Biochemist: What is the target, and where does the nanobody sit on it?

Structural biologist: It is a putative secondary thiamine-phosphate synthase from Lactobacillales. The site combines helical surfaces with an adjoining loop. Every structure and binding outcome here is computed, not measured.

Biochemist: The target sequence is: MELYKQKFEVETLASQVSYHDITAQIRQAVSESEIREGLITVLTAHTTCSIFLEEYAHDKNEEGEDFLQADLNRVLDHIIPPHKASYQYQYPGPKHLEAVRTWSNPQDYLPHDSIEDLFNGDGHLRASLIGNHVAIDLSNGKLGLGKTGYVYFVDFDQTRERKRTYQVTIIGNR

The starting nanobody, numbered sequentially rather than by an antibody scheme, is: QVQLVESGGGLVQPGRSLRLSCAASGYTKEIYYMAWYRQAPGKQRELVASILYVGLTYYADSVKGRFTISRDNGKNTVYLQMNSLKPEDTAVYYCNVNLTNYWGQGTQVTVSS

Predicted structure:
Amino acid sequence: MELYKQKFEVETLASQVSYHDITAQIRQAVSESEIREGLITVLTAHTTCSIFLEEYAHDKNEEGEDFLQADLNRVLDHIIPPHKASYQYQYPGPKHLEAVRTWSNPQDYLPHDSIEDLFNGDGHLRASLIGNHVAIDLSNGKLGLGKTGYVYFVDFDQTRERKRTYQVTIIGNR
Amino acid sequence: QVQLVESGGGLVQPGRSLRLSCAASGYTKEIYYMAWYRQAPGKQRELVASILYVGLTYYADSVKGRFTISRDNGKNTVYLQMNSLKPEDTAVYYCNVNLTNYWGQGTQVTVSS
Repeated sequence: MELYKQKFEVETLASQVSYHDITAQIRQAVSESEIREGLITVLTAHTTCSIFLEEYAHDKNEEGEDFLQADLNRVLDHIIPPHKASYQYQYPGPKHLEAVRTWSNPQDYLPHDSIEDLFNGDGHLRASLIGNHVAIDLSNGKLGLGKTGYVYFVDFDQTRERKRTYQVTIIGNR
Repeated sequence: QVQLVESGGGLVQPGRSLRLSCAASGYTKEIYYMAWYRQAPGKQRELVASILYVGLTYYADSVKGRFTISRDNGKNTVYLQMNSLKPEDTAVYYCNVNLTNYWGQGTQVTVSS
């Protein structure tokens, strides 16, 4: 049994939920590992981000959004409304706000000089529902994604642009 | 232009009370977070108490049970009722809004016999 690990970065967007097809990066990691049979895990530790398997939908709306991604955003907006005002969520509370101030500088936690930069409760809750990882079968050097499966990294935090990381871990045999 | 004006400081004997106020002006958006900080000579500025728009509060351990923070959302004003004052409470008191690094001039509180 061999173990291979590789971290990747994704640049994500402010003011919109951004979905990133990371399937090619996972294939690159498999190729570099030389592992052909086993298990692939793809994980993120960012608490407002998720990783999931989904079909490539082909169609895009007038705004250029994939139909399934637009539909997911619409459903999520209905049940977990965008965090725009203080009354929508109990988060962030006073203890959390004091912790944030001790962790960083205003440039980091208020990049737009606005208290709404801290209103990302929707992002946290969405990530909790979707999950932060996938497991993928690896057989004959190929990802077990089925005919139409792709892996997406999503950043549900709309408050700022971020550099995010995810880790590909492969366990198996050559 | 954002302005913070602290008032209500003074010289008092131990065991007495003071009430501080801070008016915030020049804000066009909701003031979610309001807080009192204090800085004694030769020390770092430290949090005393904070209050959110919805009334949730937080207090430093050194002032719990003696100090009460409150706010008037209609006036964008935060208050600090300081009871049972001790010499250790001697400091310049500053208010802060929305966690910015913007600070007013502060108000001096001196507790001495």

What does Y33K do?

Structural biologist: Computed binding goes down sharply, with no reliable pose. In the binder's CDR1, Tyr33 lies against target Leu97 and Glu98 and hydrogen-bonds to the latter. Lysine could pair with that glutamate, but apparently cannot replace the ring.

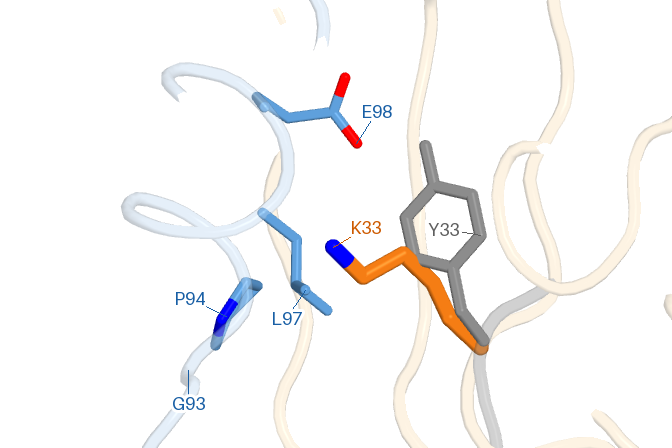
Y33K overlaid on the earlier pose near target Leu97 and Glu98, with the old side chain gray, the new one orange and target residues blue. Dashes in these pictures mark polar contacts in a single prediction; some don't hold up in repeat predictions, and the text doesn't count them.

Biochemist: And Y58V+N101M?

Structural biologist: Predicted affinity is essentially unchanged, so the starting sequence remains the working design. Valine keeps tyrosine's contacts with target Pro94 and Lys95 but misses Glu98, while methionine touches target Pro106 as asparagine does. The ring at binder position 58 looks dispensable.

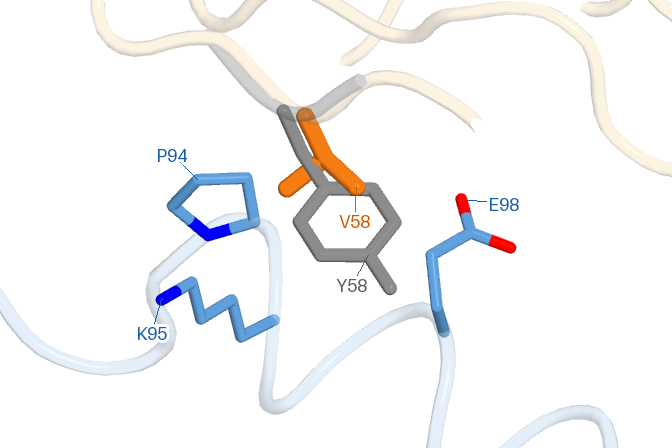
Y58V beside target Pro94, Lys95 and Glu98.

Biochemist: How about Y32R+V54I+Y58D?

Structural biologist: This mutant is predicted to bind better and becomes the working design. Arg32 gives up target Leu97, keeps the hydrogen bond to Pro92's backbone, and adds bonds to Ser86 and Gln90's backbone. Ile54 reaches target Ser86 and Gln90, where valine has no lasting contact, and Asp58 forms a salt bridge with target Lys95. Any of these could contribute.

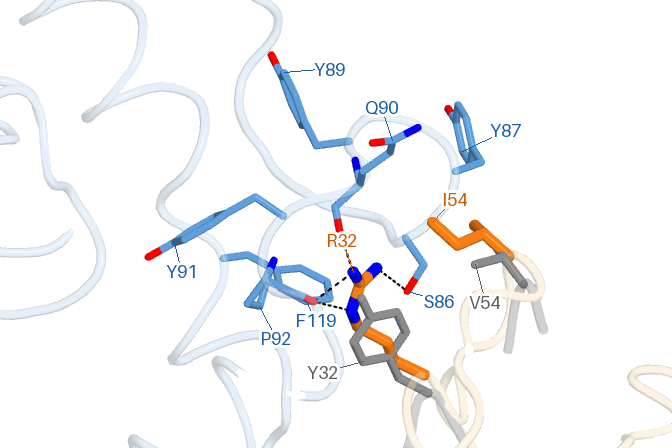
Y32R+V54I with target Ser86, Gln90, Pro92 and Phe119.

Biochemist: What happens with S50V+L56V+N101F?

Structural biologist: Predicted affinity decreases steeply, and the complex has no dependable arrangement. Beforehand, binder Ser50 grazes target Pro94, binder Leu56 meets target Gln90, and binder Asn101 has no consistent partner. Such modest contacts don't explain the loss.

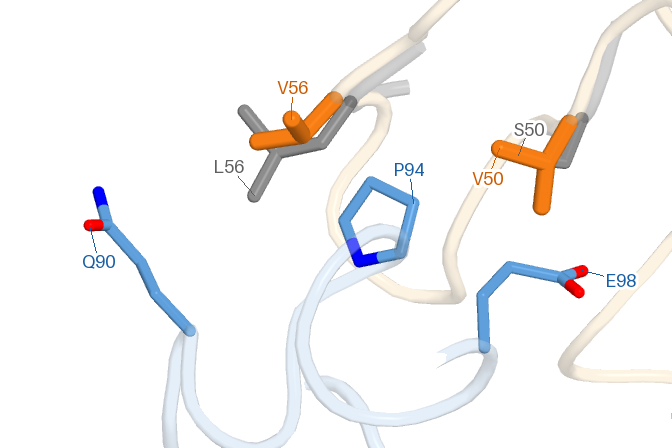
S50V+L56V overlaid on the earlier pose near target Gln90, Pro94 and Glu98.

Biochemist: And L99K alone?

Structural biologist: It is predicted to bind far worse, without a settled pose. Leu99 in CDR3 rests against target Leu97 and Arg101. Lysine probably puts a charge into a hydrophobic contact, next to an already positive arginine.

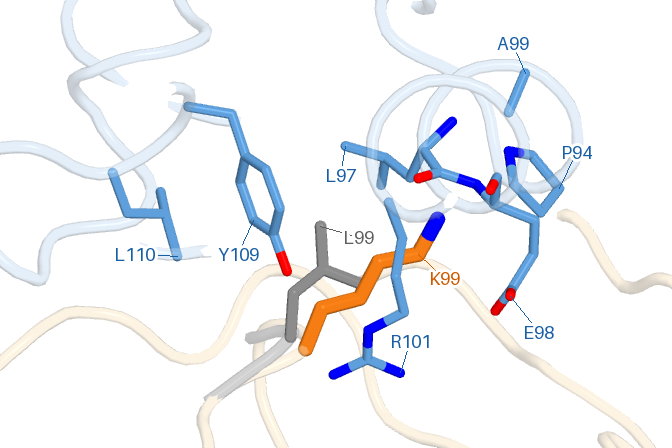
L99K overlaid on the earlier pose near target Leu97, Arg101 and Tyr109.

Biochemist: What about D58Y+L99G?

Structural biologist: Computed binding again goes far down, and placement is uncertain. Tyrosine cannot form the salt bridge to target Lys95, and glycine has no side chain to cover target Leu97. Either loss may matter.

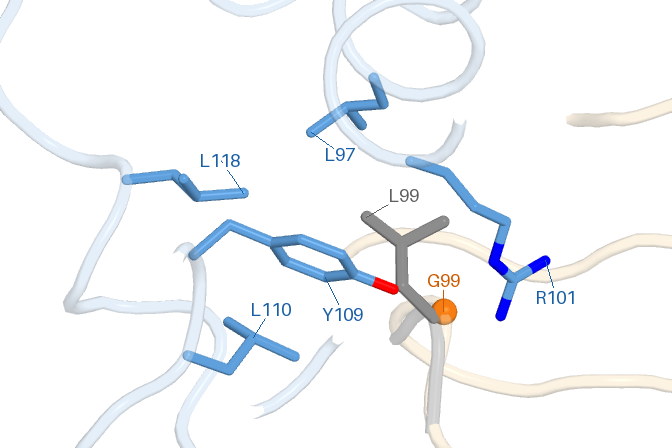
L99G overlaid on the earlier pose near target Leu97, Arg101 and Leu110.

Biochemist: How does R32S+Y53F+D58E fare?

Structural biologist: Predicted affinity decreases greatly, with no trustworthy pose. Serine is probably too short for arginine's bonds to the target loop. However, the ring against target Ser86 also loses its hydroxyl and the acid facing Lys95 lengthens, so the cause isn't isolated.

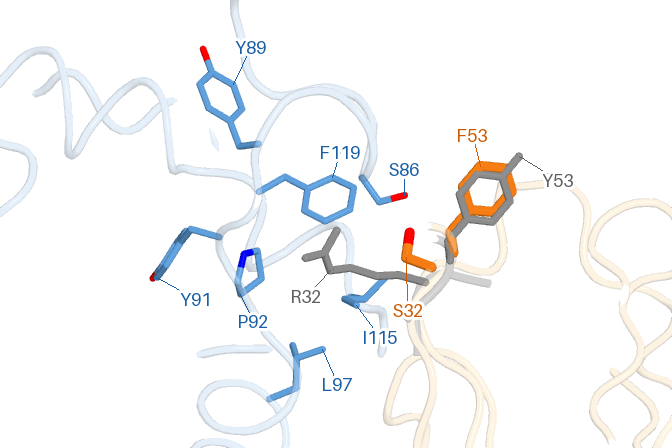
R32S+Y53F with target Ser86, Pro92, Ile115 and Phe119.

Biochemist: What does E30D do?

Structural biologist: Computed binding goes up, and the edit joins the working design. Aspartate keeps glutamate's hydrogen bonds to target Ser86. Nearby, binder Arg32 trades its bond to target Ser86 for one to Tyr89's backbone, and binder Ile54 leaves Ser86. The shorter acid may let CDR1 settle more favorably against the loop.

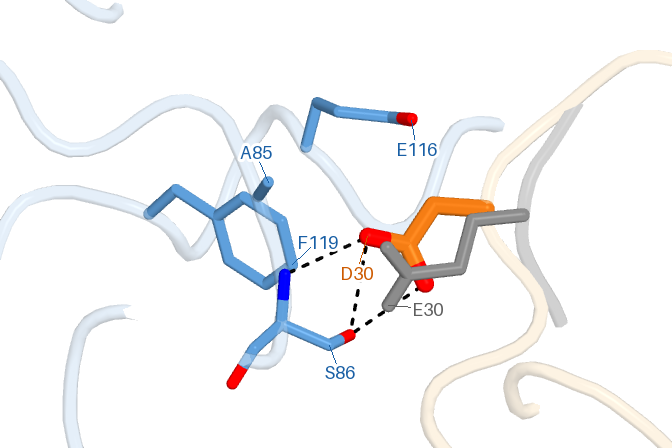
E30D beside target Ala85, Ser86, Glu116 and Phe119.

Biochemist: And D30R?

Structural biologist: This mutant is predicted to bind much worse and cannot be placed reliably. Binder Asp30 hydrogen-bonds to target Ser86, including its backbone, and a long, positive side chain presumably fits that spot poorly.

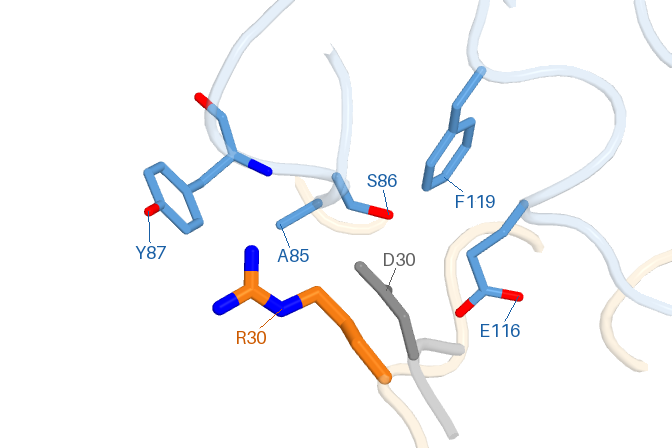
D30R overlaid on the earlier pose near target Ser86, Tyr87 and Glu116.

Biochemist: What about K29L+Y33M+T57F?

Structural biologist: There is a large decrease in predicted affinity, and the pose is unresolved. Binder Lys29 and Thr57 only brush the target beforehand. Losing Tyr33's ring and its bond to target Glu98 is therefore the likeliest cause, though not an isolated one.

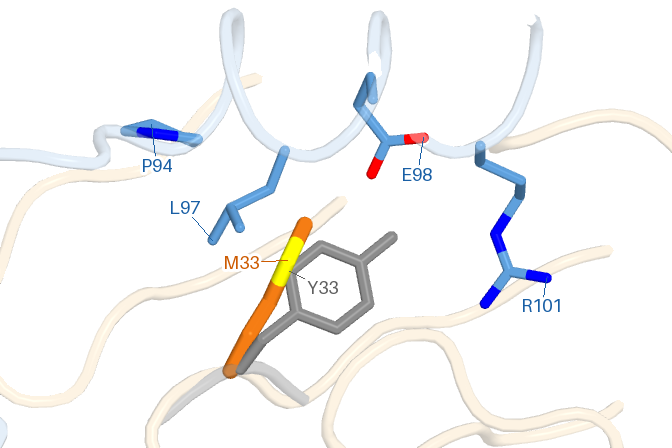
Y33M overlaid on the earlier pose near target Pro94, Leu97 and Glu98.

Biochemist: And L56E+N96R?

Structural biologist: Computed binding goes down heavily, leaving no convincing pose. Binder Asn96 hydrogen-bonds to target Arg101, so an arginine there could crowd and repel its partner. Glutamate also replaces the leucine lying against target Gln90, which may add to the cost.

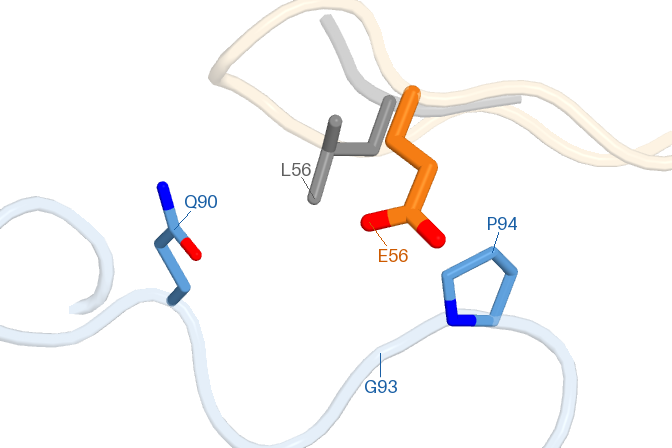
L56E with target Gln90, Gly93 and Pro94.

Biochemist: How does K29H+D30K do?

Structural biologist: It is predicted to bind far worse, with no clear placement. Binder Lys29 only skims target His112 and Ser114, whereas binder Asp30 bonds to target Ser86. Together with D30R, this suggests that position 30 tolerates long basic residues badly, although histidine may contribute.

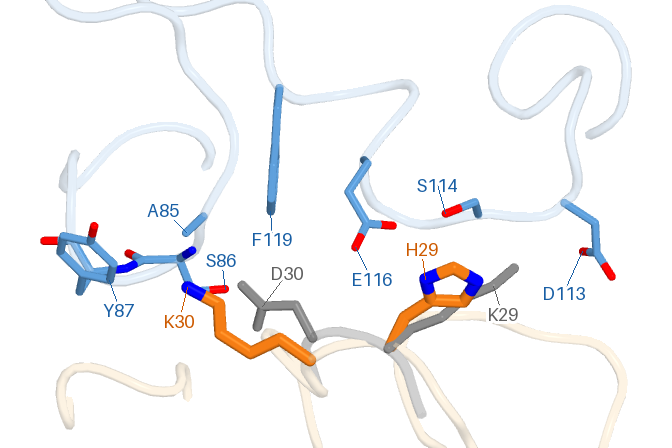
K29H+D30K overlaid on the earlier pose near target Ser86, Ser114 and Glu116.

Biochemist: What happens with T28D+N98D?

Structural biologist: Predicted affinity increases, and both edits enter the working design. Their own contacts don't explain it: position 28 still has no stable partner, and 98 still touches target Ile115. Elsewhere, binder Lys29 gains a salt bridge to target Glu116, and binder Tyr33 and Tyr37 gain packing against target Pro94 and Glu98, respectively. Binder Asp30 lets go of target Ser86, so the nanobody may sit a little differently.

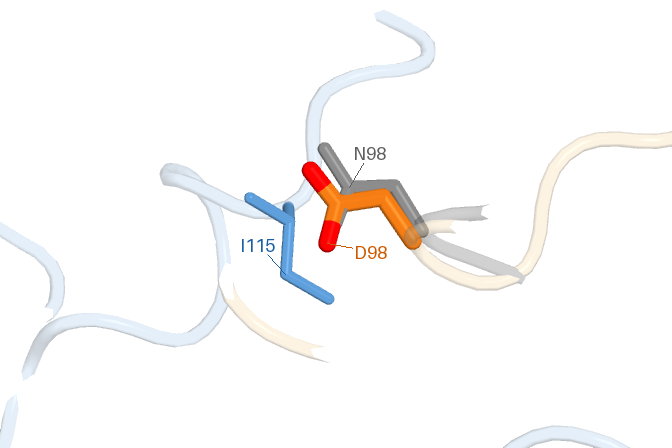
N98D beside target Ile115.

Biochemist: And I54F?

Structural biologist: Computed binding goes down a long way. Isoleucine nestles against target Tyr87 and Gln90, but phenylalanine only grazes that loop, and binder Leu56 shifts from target Gln90 to Pro94. The larger, flat ring seems to be a poor fit.

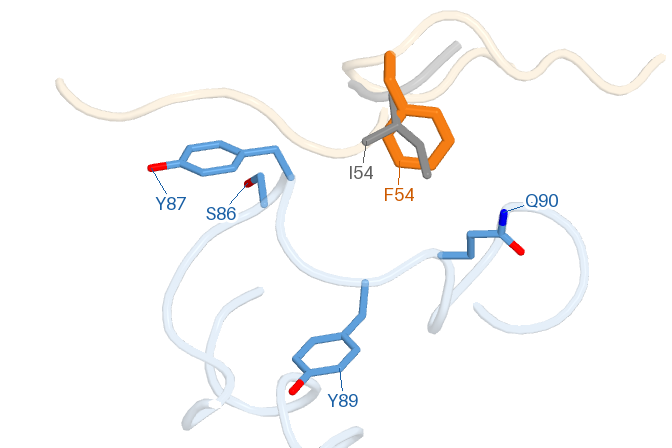
I54F with target Ser86, Tyr87, Tyr89 and Gln90.

Biochemist: What about D58I+T100R?

Structural biologist: The mutant is predicted to bind worse. Isoleucine still touches target Pro94 and Lys95 but loses the salt bridge. Arg100, replacing a scarcely engaged threonine, gains a salt bridge to target Asp113 and a backbone hydrogen bond to target Arg101. Those gains apparently don't offset the losses, which include some packing by binder Tyr33 and Tyr37.

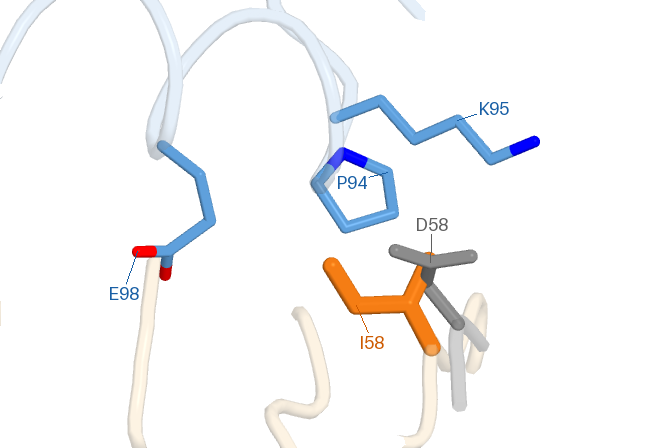
D58I beside target Pro94, Lys95 and Glu98.

Biochemist: How does K29M+I31H+D58Y fare?

Structural biologist: Predicted affinity decreases sharply, and no dependable pose emerges. The edits remove the charged partners of target Glu116 and Lys95, a plausible cause. Histidine's effect is unclear, since binder Ile31 only brushes target Ser86.

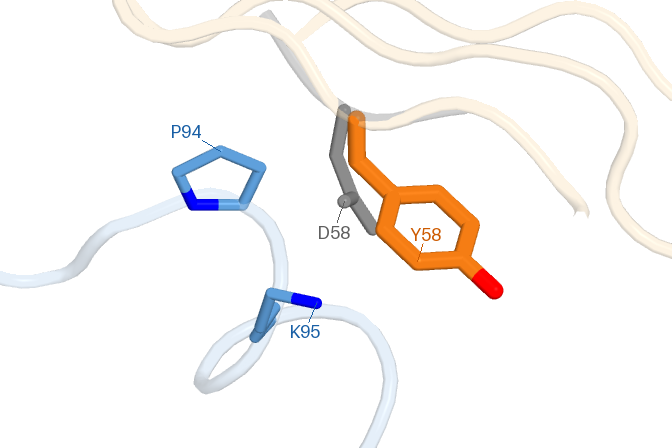
D58Y overlaid on the earlier pose near target Pro94 and Lys95.

Biochemist: And Y33H+T57V?

Structural biologist: Computed binding goes far down, with the orientation uncertain. Histidine is aromatic, but probably too short to cover target Pro94 and Leu97 while bonding to Glu98 as tyrosine does. Binder Thr57 is only marginally in contact, though its edit may also matter.

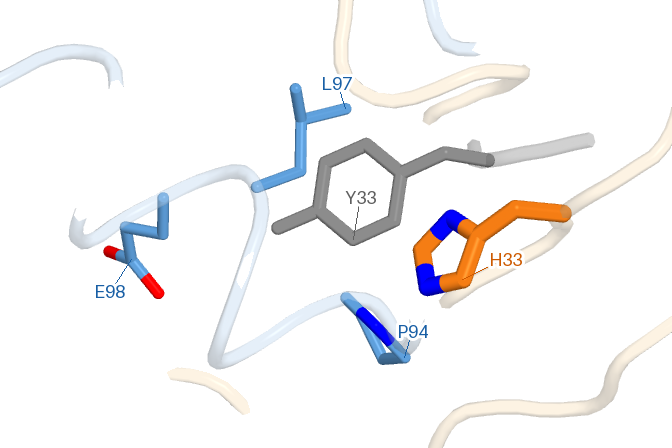
Y33H overlaid on the earlier pose near target Pro94, Leu97 and Glu98.

Biochemist: Which design comes out best overall?

Structural biologist: The one carrying T28D+E30D+Y32R+V54I+Y58D+N98D. It is predicted to bind far better than the start, with moderate confidence in the modelled interface.

Its sequence is: QVQLVESGGGLVQPGRSLRLSCAASGYDKDIRYMAWYRQAPGKQRELVASILYIGLTDYADSVKGRFTISRDNGKNTVYLQMNSLKPEDTAVYYCNVDLTNYWGQGTQVTVSS

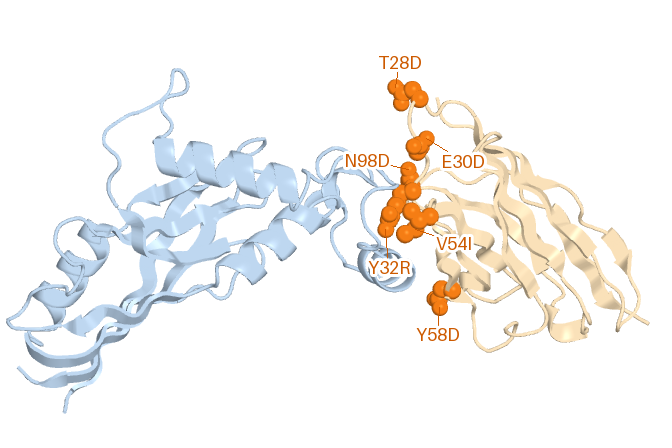
The final complex, with the target pale blue, the binder pale orange and side chains that differ from the start as orange spheres.

Biochemist: So what does this target want from a binder?

Structural biologist: Against the target helix bearing Leu97, Glu98 and Arg101, the predictions favor tyrosine at binder position 33 and hydrophobic leucine at 99, each backed by a single edit. Binder Tyr37 and Asn96 supply hydrogen bonds there too. At the target loop, they favor a short acid at 30 and isoleucine at 54.

Combined edits give less direct support to arginine at 32, bonding to that loop's backbone, and to binder Asp58 and Lys29 opposite target Lys95 and Glu116. The predictions argue against basic residues at 30, lysine at 99, phenylalanine at 54, and giving up Tyr33 or those salt bridges.